# A nanobody against a MarR-type helix-turn-helix protein

An aspartate on an exposed strand sat in the middle of this site, between an acidic helix and a patch of arginine and phenylalanine side chains. It belonged to the target, an HTH marR-type domain-containing protein, and the binder was a nanobody. All structures and binding outcomes here were computed, not measured.

Target sequence: MSASESTLPESDESTASWDDVRDLPPSAKLVAKVLEYNETLTQSQLADETLLPPRTVRYALNRLEEEGAVDSRFSFSDARKRLYTLAIEE

Starting nanobody: QVQLVESGGGLVQAGGSLRLSCAASGFTLSTAVSHWYRQAPGKEREWVAAIYPSGGRTHYADSVKGRFTISRDNAKNTVYLQMNSLKPEDTAVYYCNVRVFDDGGNAADYWGQGTQVTVSS

A model of the two together, with the target as the first chain:
């Protein structure tokens, strides 16, 4: 019997997964899937790609970002634009 | 009202280390997404690192991976950037950015004043 059952490294909590999105609204799942197929998009590009109202996209992105499933950062060339990238690995 | 105060910048030789701090008041950092950005003279602002509320997940720019570590101390309501193996290219003003979410699906961004890091060769 092995007594080396140590706790897993905390690194598991540093990576978001699709399970973190499972209980979010359908709009958030759609946004996440569009980002999976695209590298980096703005909110307006996501509205174009998802055909969702801009407010719905904004809400979805905020929910995803709060869960850590999406990274957001300000654009290199236009600090007023925010860029979104999927932060789910696998 | 949210206030962010960066500290810990300074002059350091290449290969050295610094730890930056961003102390927050007006909300708890454990429920927010915290970022570090930097801006070198004559260059555009660049994202450096992020730490997320749930589980403390972290992300890094490729240029700093393996050298920089973002962390959060919830008891002190402070986010840190540990900067190791510093290079002259890391010279910049470093800014703390915090994104706060409300129950209505809104988010707000807050910025610190910046702290200068200078790495000499």

Numbering is sequential along each chain, not an antibody scheme. At the start, that aspartate, Asp71, hydrogen-bonded to the binder's Tyr52 and His59. The binder's CDR3 lay against the target helix bearing Asn62, Glu65 and Glu66, while its framework covered target Arg73, Phe74 and Phe76. Each step was made on the best design so far, the baseline, and compared with it.

## Step 1: G55L and R57D

With G55L and R57D in CDR2, the design underperformed the baseline badly in silico. Binder Gly55 had made no steady contact, while Arg57 had rested on target Ala16. The variant had no reliable pose. Leucine may have strained the loop, or aspartate may have been repelled by the acidic target.

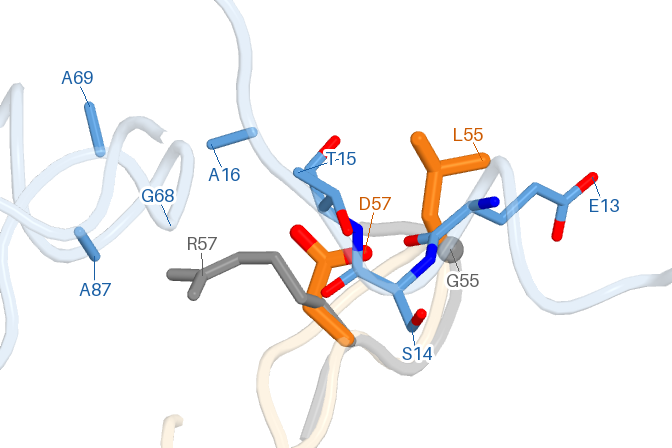
G55L and R57D laid onto the earlier pose near target Ser14, Thr15 and Ala16, with old side chains gray, new ones orange and target residues blue. Dashes in these pictures mark polar contacts in a single prediction; the text counts only contacts that most of the models share.

## Step 2: S54R and G105F

S54R in CDR2 and G105F in CDR3 roughly matched the baseline and were not kept. Unlike the serine, Arg54 reached the target, forming a salt bridge with Glu67. Phe105 leaned on target Tyr59, and its backbone bonded to target Arg58 instead of Asn62. Gains and losses may have cancelled.

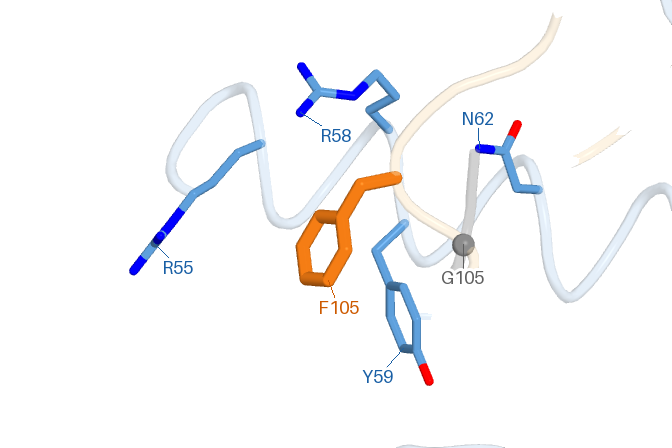
G105F beside target Arg58, Tyr59 and Asn62.

## Step 3: H59Y

The CDR2 substitution H59Y underperformed by a wide margin. Histidine had packed against target Asp71 and hydrogen-bonded to it, whereas the tyrosine variant could not be placed with confidence. The longer ring probably fitted poorly so close to the strand.

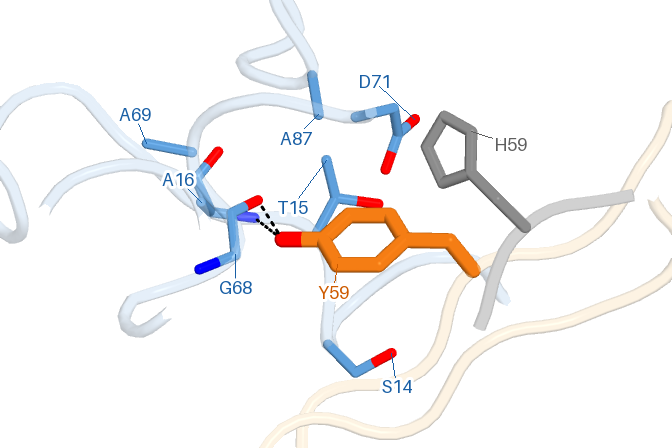
H59Y near target Asp71 and Ala87.

## Step 4: V33N and S54R

Together, V33N in CDR1 and S54R outperformed the baseline in silico and were carried forward. Valine had only grazed target Glu65, but asparagine hydrogen-bonded to it. Arg54 now formed a salt bridge with target Asp20, lay on Ala16 and bonded to the backbone of Glu13 and Glu67.

The pose shifted, bringing binder His35 onto target Arg73 and binder Tyr37 and Trp111 onto target Phe76, while binder Tyr52 lost its hydrogen bond to target Asp71. Both new side chains offered donors to an oxygen-rich surface, a plausible benefit that could not be assigned to either alone.

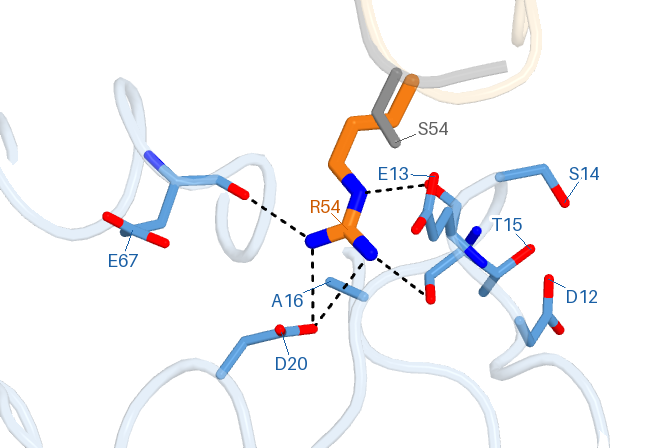
S54R among target Glu13, Ala16, Asp20 and Glu67, with the old binder laid onto the new pose.

## Step 5: G105F

On its own, G105F underperformed the new baseline. Glycine's backbone hydrogen bond to target Asn62 gave way to ring packing against target Tyr59. The pose moved, and binder Arg54 lost its contacts with target Ala16 and Glu67. Accommodating the ring apparently cost more than it returned, a cost that adding S54R may have masked in step 2.

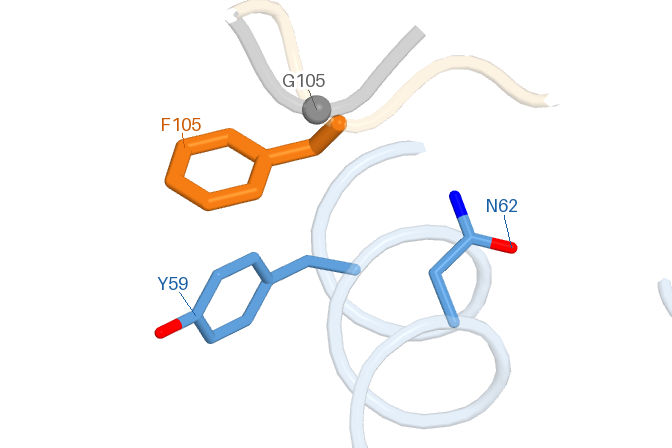
G105F with target Tyr59 and Asn62, the old binder laid onto the new pose.

## Step 6: Y52W and F101W

Y52W in CDR2 combined with F101W in CDR3 underperformed severely. Tyr52 had lain against target Asp71 and bonded to the Ser72 backbone, and Phe101 had covered target Asn62, Glu65 and Glu66. No dependable pose emerged with the tryptophans. Either indole, or both, may have been too large.

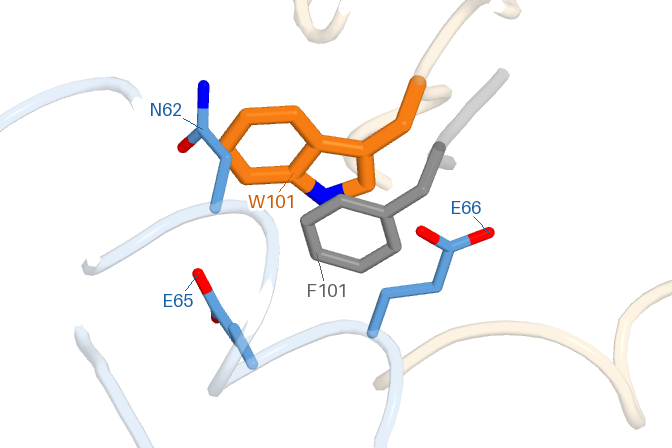
F101W laid onto the earlier pose against target Asn62, Glu65 and Glu66.

## Step 7: G105F and N106D

Pairing G105F with its CDR3 neighbour N106D underperformed in silico. Phe105 lost the backbone bond to target Asn62 and only brushed that residue and Tyr59, while binder position 106 stayed marginal. As the pose shifted, binder Asn33 lost its bond to target Glu65. The aspartate evidently did not make up for the phenylalanine.

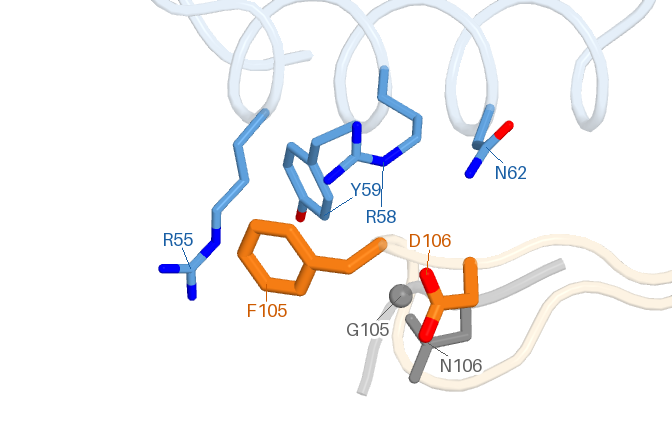
G105F and N106D near target Tyr59 and Asn62, with the old binder laid onto the new pose.

## Step 8: P53S

P53S in CDR2 outperformed the baseline and was retained. Proline had made no steady contact and serine merely skimmed target Gly68, so the effect was probably indirect. In the shifted pose, binder Asn33 left target Glu65 to pack against Asp71 and hydrogen-bond with it. Binder His35 likewise left target Arg73 and bonded to Asp71. Removing proline's backbone constraint may have let these donors settle around the carboxylate.

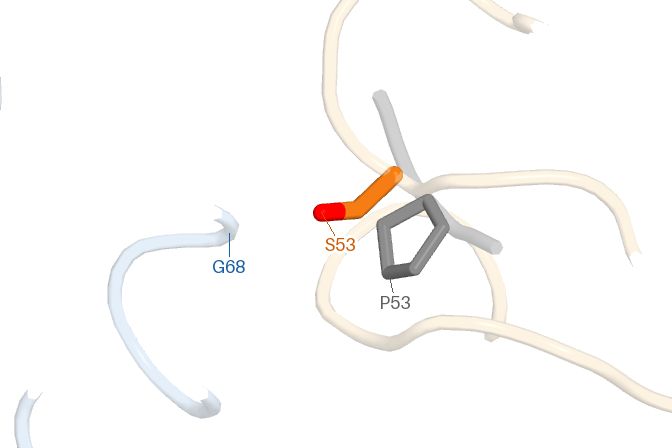
P53S beside target Gly68.

## Step 9: R99N

The design carrying R99N in CDR3 greatly underperformed. Arg99 had formed a salt bridge with target Glu65, bonded to Tyr84 and packed against Arg82 despite their like charges. With asparagine, the binder found no convincing placement. A short, neutral amide presumably lacked the reach and charge this position needed.

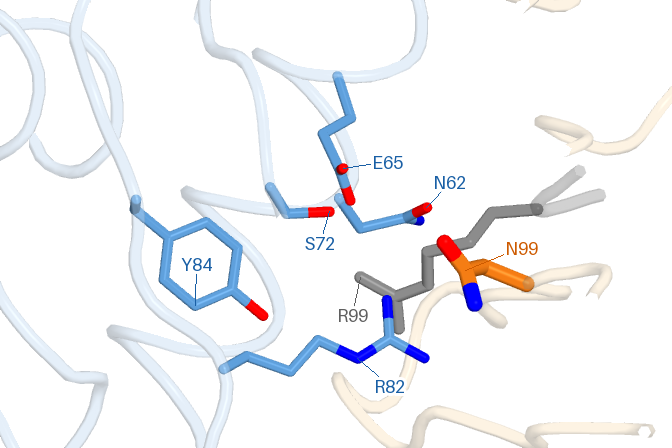
R99N among target Glu65, Arg82 and Tyr84.

## Step 10: A50V and G104Y

A50V in CDR2 and G104Y in CDR3 outperformed in silico and entered the baseline. Val50, like the alanine, scarcely reached target Asp71, and neither glycine nor tyrosine at binder position 104 made steady contact. The contacts did not explain the gain or show which substitution supplied it.

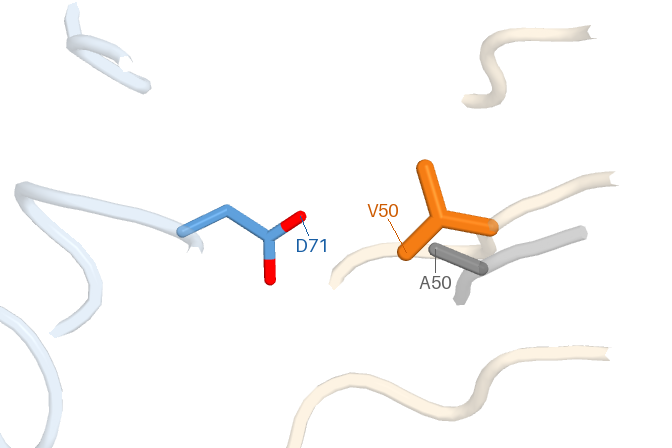
A50V next to target Asp71.

## Step 11: R54N

R54N underperformed this baseline heavily. Arginine had paired with target Asp20 and hydrogen-bonded to Ser14 and the Glu67 backbone. Asparagine kept the packing against target Thr15 and Ala16 and bonded to the Gly68 backbone, but the salt bridge vanished, as did the bond from binder Gly55 to target Ser14. This single substitution suggested that arginine's length and charge helped hold CDR2 against the target's N-terminal region.

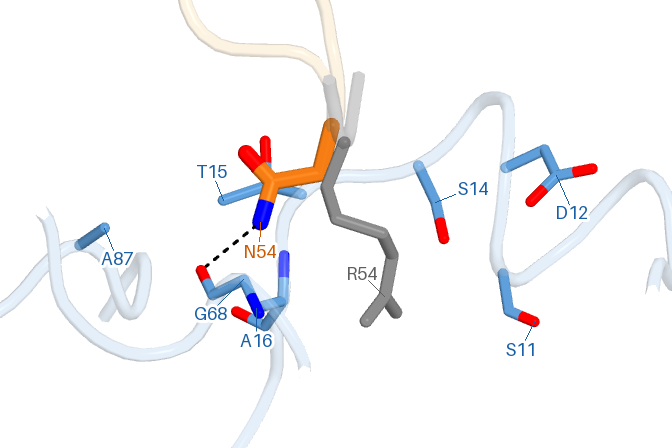
R54N with target Ser14, Thr15, Ala16 and Gly68.

## Step 12: R57G

R57G performed about level with the baseline, which stayed unchanged. By now Arg57 lay against target Thr15, bonded to the Ala87 backbone and formed a salt bridge with Glu89. Glycine gave all this up, although binder Tyr52 gained contact with target Glu89. Interactions with these presumably mobile, exposed loops may have been worth little, or the tyrosine may have compensated.

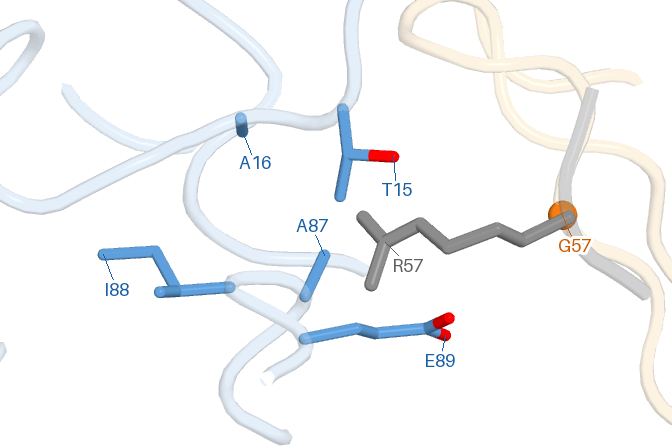
R57G near target Thr15, Ala87 and Glu89.

## Step 13: Y52G and G55L

Y52G with G55L underperformed drastically in silico. Tyr52 had packed against target Asp71 and Ala87, and Gly55 had bonded backbone to backbone with target Glu13 and Ser14. The variant's pose was uncertain. Losing the ring could have left a gap, and leucine, also present in step 1, could have distorted the loop.

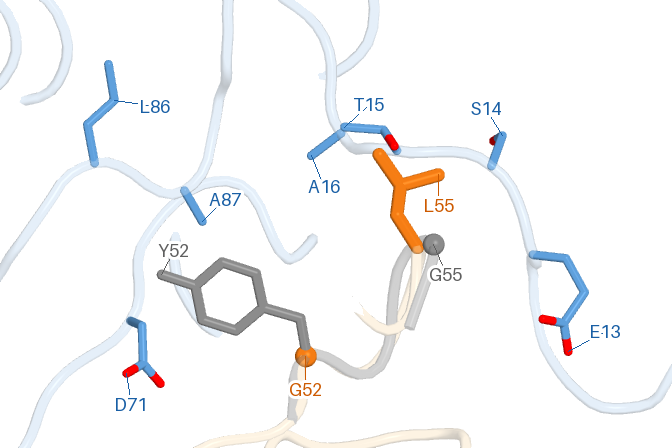
Y52G and G55L laid onto the earlier pose near target Glu13, Ser14, Asp71 and Ala87.

## Step 14: F101A and N106T

The CDR3 pair F101A and N106T underperformed by a large margin. Ala101 no longer reached target Asn62, Glu65 and Glu66, whereas Thr106 brushed Asn62 much as asparagine had. Lost packing on the helix seemed the likelier cause, though the substitutions were not tested separately.

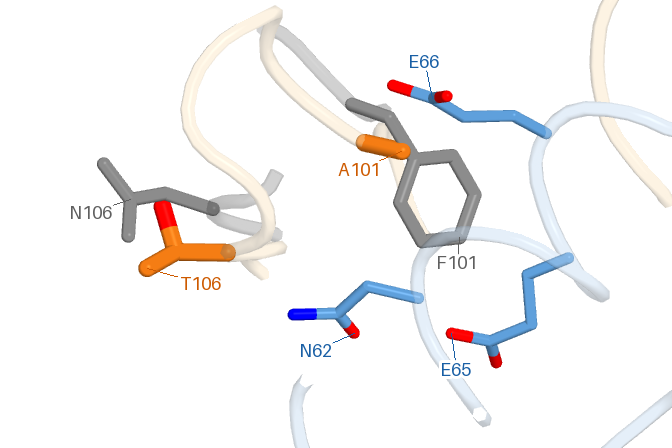
F101A and N106T facing target Asn62, Glu65 and Glu66.

## Step 15: Y52I and D109V

Combining Y52I in CDR2 with D109V in CDR3 gave a design that underperformed sharply. Tyr52 had covered target Asp71 and Ala87, while Asp109 had touched target Phe74 and formed a salt bridge with Arg82. No trustworthy pose remained. Valine could not supply that charge, nor isoleucine a flat ring, and either loss might have been responsible.

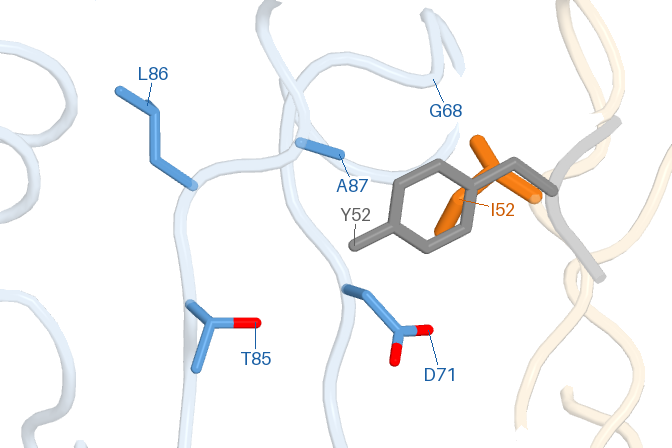
Y52I beside target Asp71 and Ala87.

## Step 16: F101Y

F101Y strongly underperformed in silico. Tyrosine kept phenylalanine's packing against target Asn62, Glu65 and Glu66 and even added a hydrogen bond to Glu65. Across the interface, however, binder Gly55 lost its bond to target Ser14, and binder Arg57 its bond to target Ala87. The hydroxyl may have been costly to bury or may have nudged the binder, but the contacts did not fully explain so large a drop.

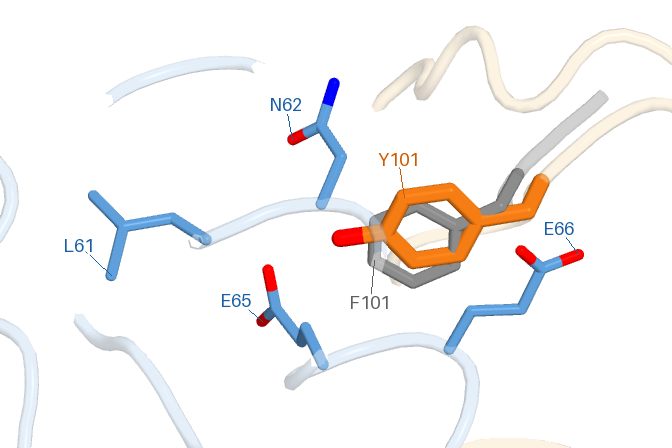
F101Y against target Leu61, Asn62, Glu65 and Glu66.

## The resulting design

The best design came from step 10 and carried V33N, A50V, P53S, S54R and G104Y. It far outperformed the starting nanobody in silico, with a confidently predicted interface.

Final nanobody: QVQLVESGGGLVQAGGSLRLSCAASGFTLSTANSHWYRQAPGKEREWVAVIYSRGGRTHYADSVKGRFTISRDNAKNTVYLQMNSLKPEDTAVYYCNVRVFDDYGNAADYWGQGTQVTVSS

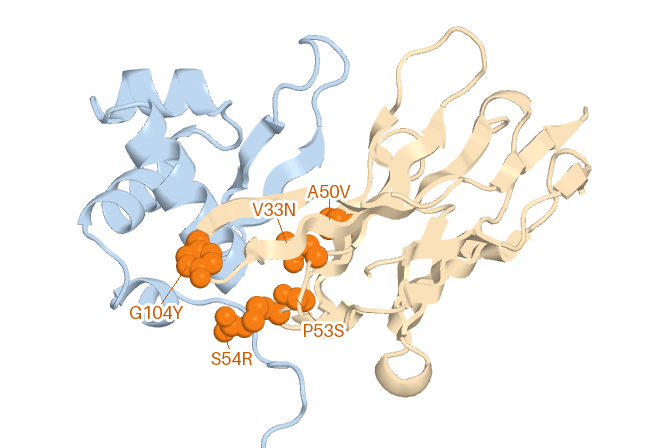
The whole final complex, with the target pale blue, the binder pale orange and side chains that differ from the start as orange spheres.

## What this target wants from a binder

The predictions favored compact hydrogen-bond donors around target Asp71, supplied by binder Asn33 and His35, with serine rather than proline at binder position 53. They also favored long, positive side chains at binder positions 54 and 99, reaching target Asp20 and Glu65 respectively. Not every salt bridge counted equally, since binder Arg57 could give way to glycine with little change.

Against the target helix, the predictions preferred phenylalanine at binder position 101 and glycine at 105. Binder Tyr52, Gly55 and Asp109 also looked worth keeping, although they were only changed in paired substitutions. The framework aromatics Tyr37, Trp47 and Trp111 covered target Arg73 and Phe74 and were never varied.

For predicted binding, the changes to avoid were shortening binder Arg54 or Arg99 to asparagine, putting tyrosine at binder position 59 or 101, and placing a bulky ring at 105.